The target is a CARDB domain-containing protein, possibly just one domain of it: MELRQENGVDIAYDVVSTQGAAENLTGMESVNVYGMVWNIGDKEAKNVTVTVIFTDTAHDKVVRKTVVDGVDLPPKGAVSVEFNAEYLRELTIPKTSVDEIIQVNWIEDGQLKTLTSRGM

The starting design is a 91-residue minibinder: EEAPPFPADVSFGHPGRPLKLKAEFTRRQIRAFRRFLRRLMRALYRALYLSEDRPSRRERRRAYRRAVRSVIRVARSLSPEAEAEVEEEED

The site is mostly β-sheet. The binder's first strand pairs, backbone to backbone, with the target strand carrying S17 and Q19. The binder's first helix lies across the sheet, running from the target's A21 and E23, over V16 and Y34, to W38, I40 and A78. All structures and outcomes here come from computation, not experiment. Each variant is compared with the template, meaning the best design so far, which is initially the starting design.

## Variant 1: H14->L

H14, in the binder's first strand, only grazes the target's D14. Predicted binding deteriorates sharply after H14->L, and the replacement is dropped.

Leucine is just as marginal against D14. Elsewhere, the binder's R34 loses its hydrogen bonds to the target backbone, and its L50 leaves the target's A78. A greasy side chain may be a poorer neighbor for a carboxylate than histidine, though so faint a contact hardly explains the size of the loss.

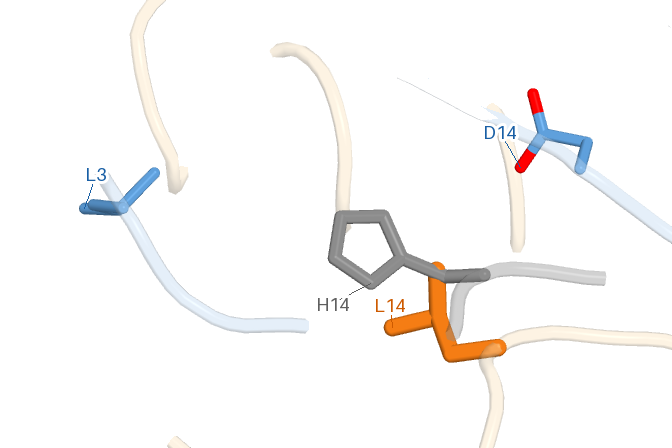
H14->L beside the target's L3 and D14, with the old side chain gray, the new one orange and target residues blue. These views use one predicted model apiece and draw its polar contacts as dashes; only those that persist from model to model count as bonds in the text.

## Variant 2: R34->S

R34, on the binder's first helix, lies against the target's T18 and N32 and hydrogen-bonds to T18 and the S30 backbone. One would expect the R34->S variant to bind about as tightly as the template, which stays.

Serine keeps only a glancing contact with T18. The arginine's network looks important but is apparently dispensable, at least when a small polar residue takes its place.

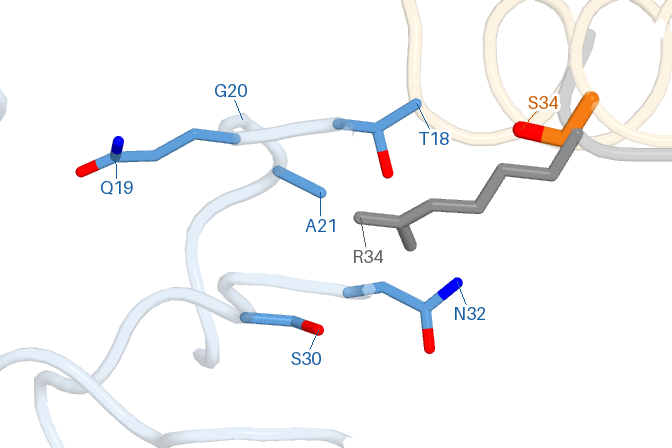
R34->S with the target's T18 to A21, S30 and N32.

## Variant 3: R54->K

R54 sits in a binder loop, just within reach of the target's I40 and K76. R54->K is probably a neutral change, and it is not kept.

Lysine still brushes K76. The charge is conserved and the position peripheral, which likely leaves little to gain or lose.

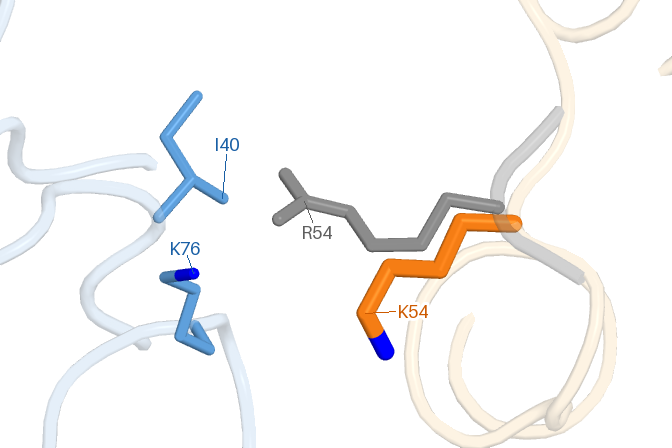
R54->K near the target's I40 and K76.

## Variant 4: L50->N

L50, just past the binder's first helix, rests on the target's A78. Built from the template, the L50->N variant is predicted to be neither stronger nor weaker, and is set aside.

Asparagine finds no lasting partner on the target, so the small hydrophobic contact with A78 seems to contribute little.

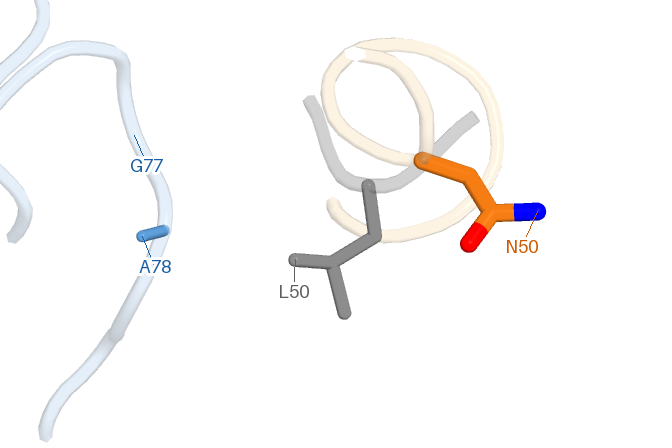
L50->N beside the target's G77 and A78.

## Variant 5: A8->E

A8, in the binder's first strand, makes light contact with the target's Q19, G20 and K95. Set against the template, the A8->E variant is far inferior in modelled binding and is discarded.

The complex cannot be placed with confidence, so there are no new contacts to read. One might imagine a salt bridge to K95, but A8 adjoins the paired stretch of backbone, where a longer, charged side chain may not fit.

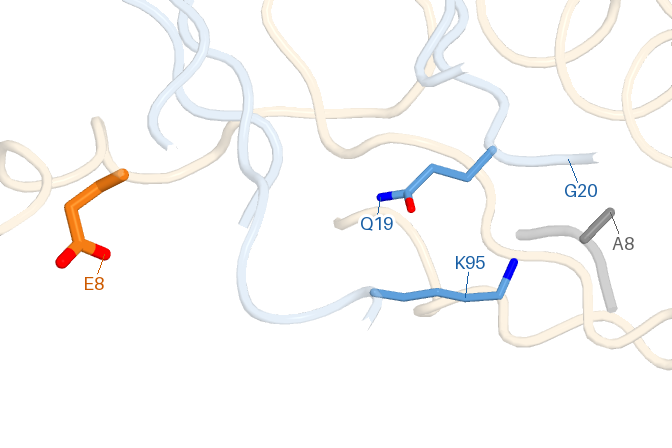
A8->E, laid onto the template's pose, with the target's Q19, G20 and K95.

## Variant 6: R27->E

R27, early in the binder's first helix, leans on the target's A21 and hydrogen-bonds to the A22 backbone. Predicted binding remains comparable after R27->E, and the template stands.

Glutamate lies against the target's E23, despite the like charge, and hydrogen-bonds to the N24 backbone. Tolerating a charge reversal suggests an exposed position where water can screen the repulsion.

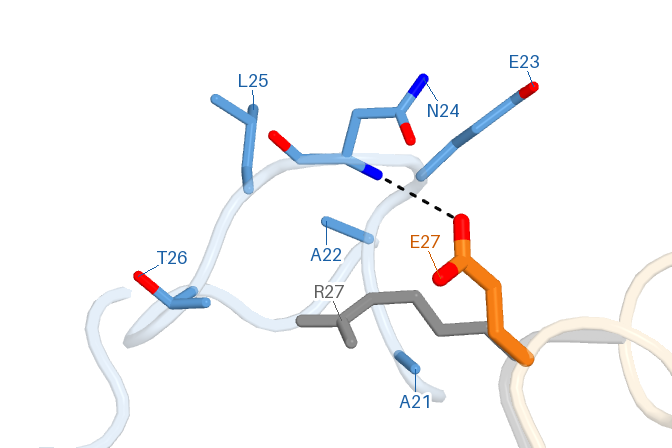
R27->E along the target's A21 to T26.

## Variant 7: R34->V

Here valine replaces the binder arginine that reaches the target's T18, S30 and N32. One would expect the R34->V variant to bind much more weakly than the template, so it goes no further.

Valine only skims T18 and the binder shifts, separating its M41 from the target's V16 and its R42 from E82. Serine gave up the same hydrogen bonds harmlessly, so their loss cannot be the whole cause. More likely, a β-branched, nonpolar residue suits neither the helix nor this polar patch.

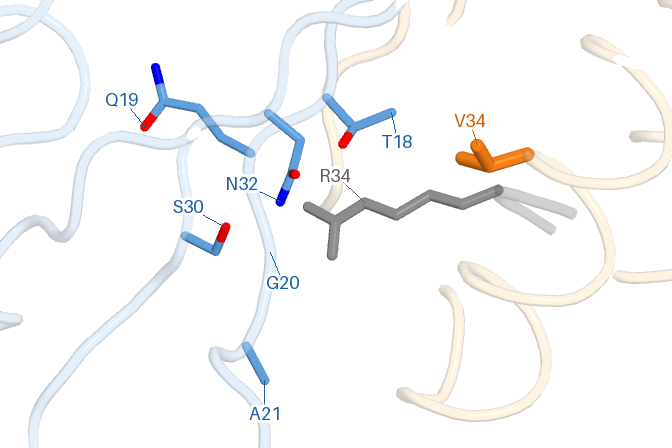
R34->V with the target's T18 to A21, S30 and N32.

## Variant 8: L50->Y

Tyrosine now replaces the binder leucine that rests on the target's A78. L50->Y probably makes a worse binder and is rejected.

The ring makes no persistent target contact. The binder's Y45 and R34 lose hydrogen bonds to the target backbone at S80 and T18, respectively, and its M41 loses V16. Since asparagine also abandons A78 without penalty, the likelier trouble is bulk unsettling the helix.

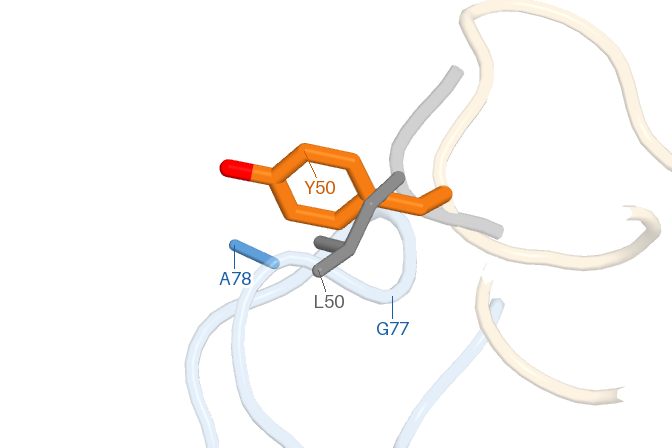
L50->Y beside the target's G77 and A78.

## Variant 9: K20->Q

K20, in the binder's second strand, hydrogen-bonds to the backbone of the target's last residue, M120. The K20->Q variant comes out neither stronger nor weaker in predicted binding, and the template is retained.

Glutamine does not hold on to the target, while the binder's H14 gains packing and a hydrogen bond with the target's Y13. The two may offset each other, or a bond to a chain end may simply be worth little.

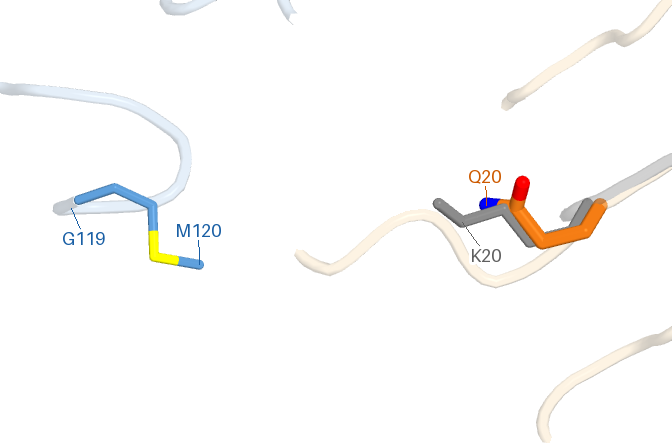
K20->Q near the target's G119 and M120.

## Variant 10: R27->M

Methionine replaces the binder arginine that contacts the target's A21 and A22. Against the template, the modelled binding of R27->M is essentially indistinguishable, and it is not adopted.

Methionine settles against the target's E23, and the binder's R34 loses its bonds to the target backbone. With positive, negative and nonpolar residues faring alike, position 27 seems permissive.

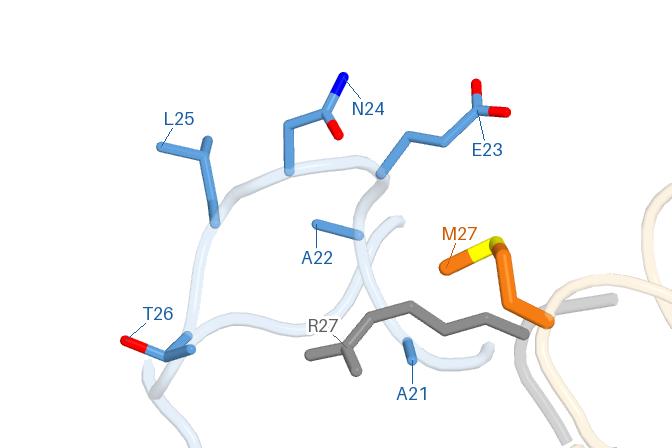
R27->M along the target's A21 to T26.

## Variant 11: R31->N

R31, on the binder's first helix, forms a salt bridge with the target's E23. Predicted binding stays comparable after R31->N, leaving the template in place.

Asparagine scarcely reaches E23, and the binder's R34 again lets go of the target backbone. An ion pair on a loop often gains little over hydration of the separate charges, which may be the case here.

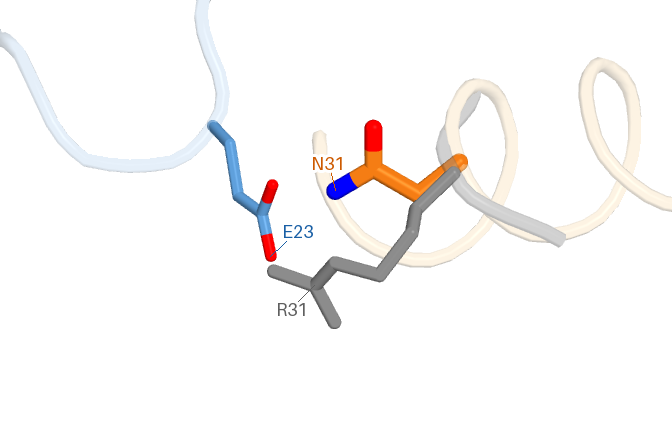
R31->N opposite the target's E23.

## Variant 12: R31->M

The same binder arginine, paired with the target's E23, becomes methionine. One would expect R31->M to bind about as tightly as the template, and it is not carried forward.

Methionine only brushes E23, and the binder's R34 loses its bond to the T18 backbone. Polar and nonpolar substitutes thus both suggest that the salt bridge is optional.

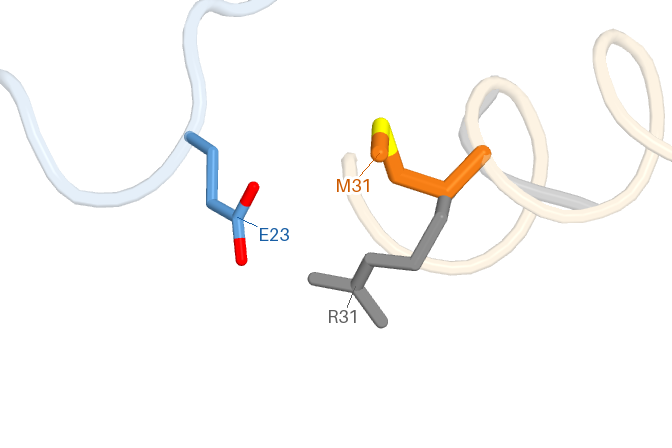
R31->M opposite the target's E23.

## Variant 13: F6->I

F6, in the binder's first strand, lies against the target's A21, E29 and L91. F6->I is likely neutral for binding, so phenylalanine stays.

Isoleucine keeps A21 and E29 but not L91, while the binder's S11 picks up the target's M120. A smaller hydrophobic residue appears to serve as well as the ring.

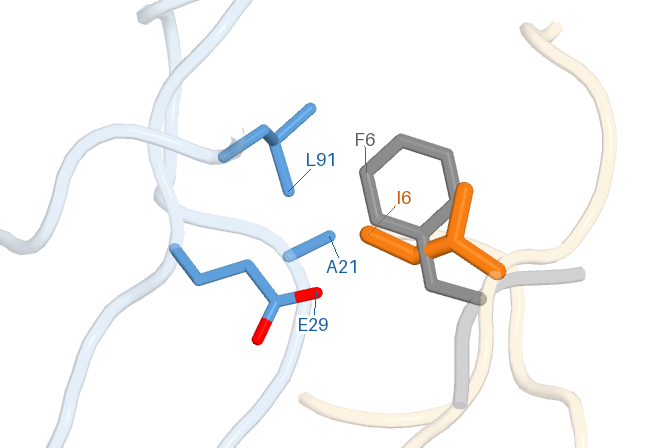
F6->I among the target's A21, E29 and L91.

## Variant 14: M41->Y

M41, on the binder's first helix, nestles among D14, V15, V16, Y34, G35 and M36 of the target's sheet. The M41->Y variant is predicted to be much weaker than the template and is discarded.

No reliable binding arrangement emerges. Flexible methionine can mold itself to the shallow floor around G35, whereas a rigid ring probably props the helix off the sheet.

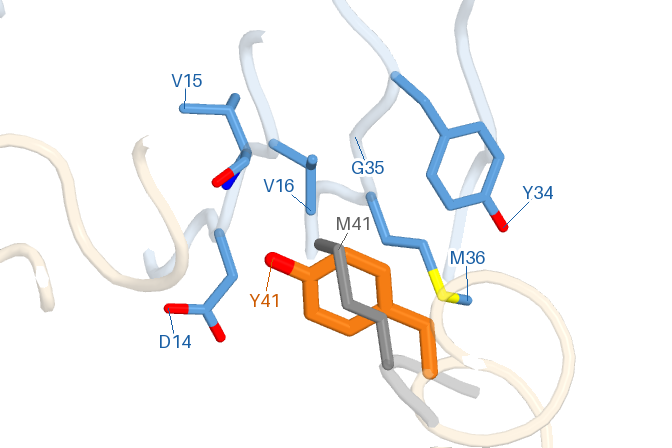
M41->Y over the target's D14 to V16 and Y34 to M36.

## Variant 15: I30->L

I30, on the binder's first helix, is in only faint contact with the target's T18 and A21. Set against the template, I30->L is superior in predicted binding and becomes the new template.

Leucine packs against the target's G20. The binder's S11 gains a hydrogen bond to the M120 backbone, and its R34 gains one to S30. Glycine leaves the target's backbone uncovered, and leucine, branching farther out than isoleucine, probably reaches it better. Leucine also favors a helix more.

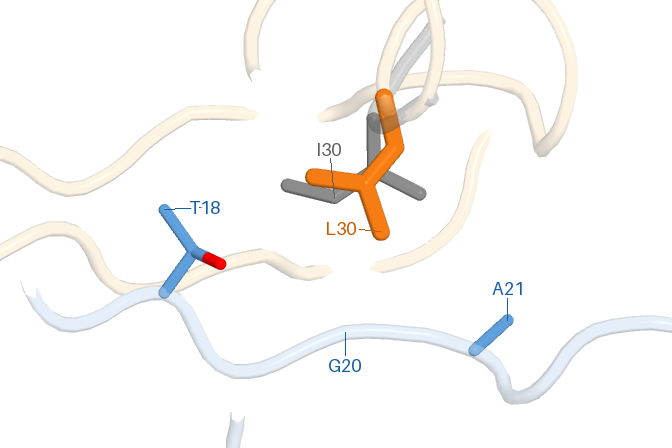
I30->L with the target's T18, G20 and A21.

## Variant 16: P15->M

P15, in the loop after the binder's first strand, rests against the target's Y13. Predicted binding improves after P15->M, made on the template carrying L30, and the replacement is kept.

Methionine contacts the target's A12 and Y13, and its backbone hydrogen-bonds with that of Y13. Proline has no amide hydrogen to donate, so replacing it plausibly lets the strand pairing extend. The binder's H14 now reaches the target's W38, its R17 reaches V15, and its P7 backbone bonds to K95. The binder's S11 and R34 give up their bonds to the M120 and S30 backbones.

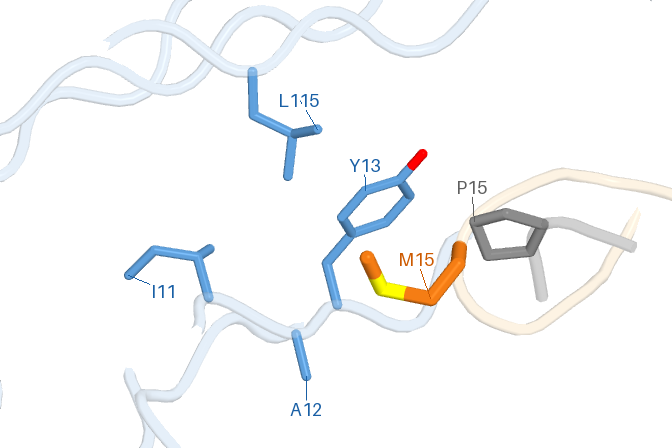
P15->M beside the target's I11, A12, Y13 and L115.

## The final design

The best design combines I30->L/P15->M and is predicted to bind far better than the start, with a confidently modelled interface: EEAPPFPADVSFGHMGRPLKLKAEFTRRQLRAFRRFLRRLMRALYRALYLSEDRPSRRERRRAYRRAVRSVIRVARSLSPEAEAEVEEEED

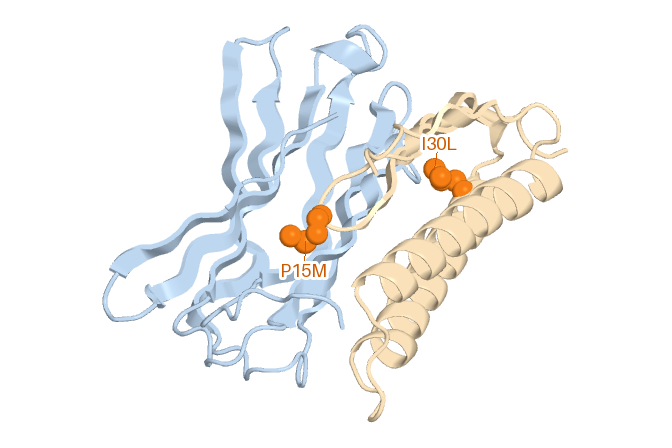
The final complex, with the target pale blue, the binder pale orange and side chains that differ from the start as orange spheres.

The predictions favor a binder that pairs along the target's exposed strand. In the final design, the backbones of binder D9, S11, G13 and M15 bond to target Q19, S17, V15 and Y13, respectively. This calls for a small residue at binder position 8 and, at 15, one with a free backbone amide and a side chain able to cover the target's A12 and Y13. Histidine is favored over leucine at 14, where it ends up hydrogen-bonding to the target's D14.

On the binder's helix, the predictions favor leucine at 30 against the target's G20 and flexible methionine at 41 over V16, Y34 and G35. The binder's L37, Y45 and Y49 add packing on the target's V16, M36, W38 and I40, and its R42 pairs with E82, though none of these was varied. Binder positions 6, 20, 27, 31 and 54 tolerate the replacements tried, and 34 takes arginine or serine.

The changes to avoid, by these predictions, are glutamate at binder position 8, leucine at 14, valine at 34, and tyrosine at 41 or 50.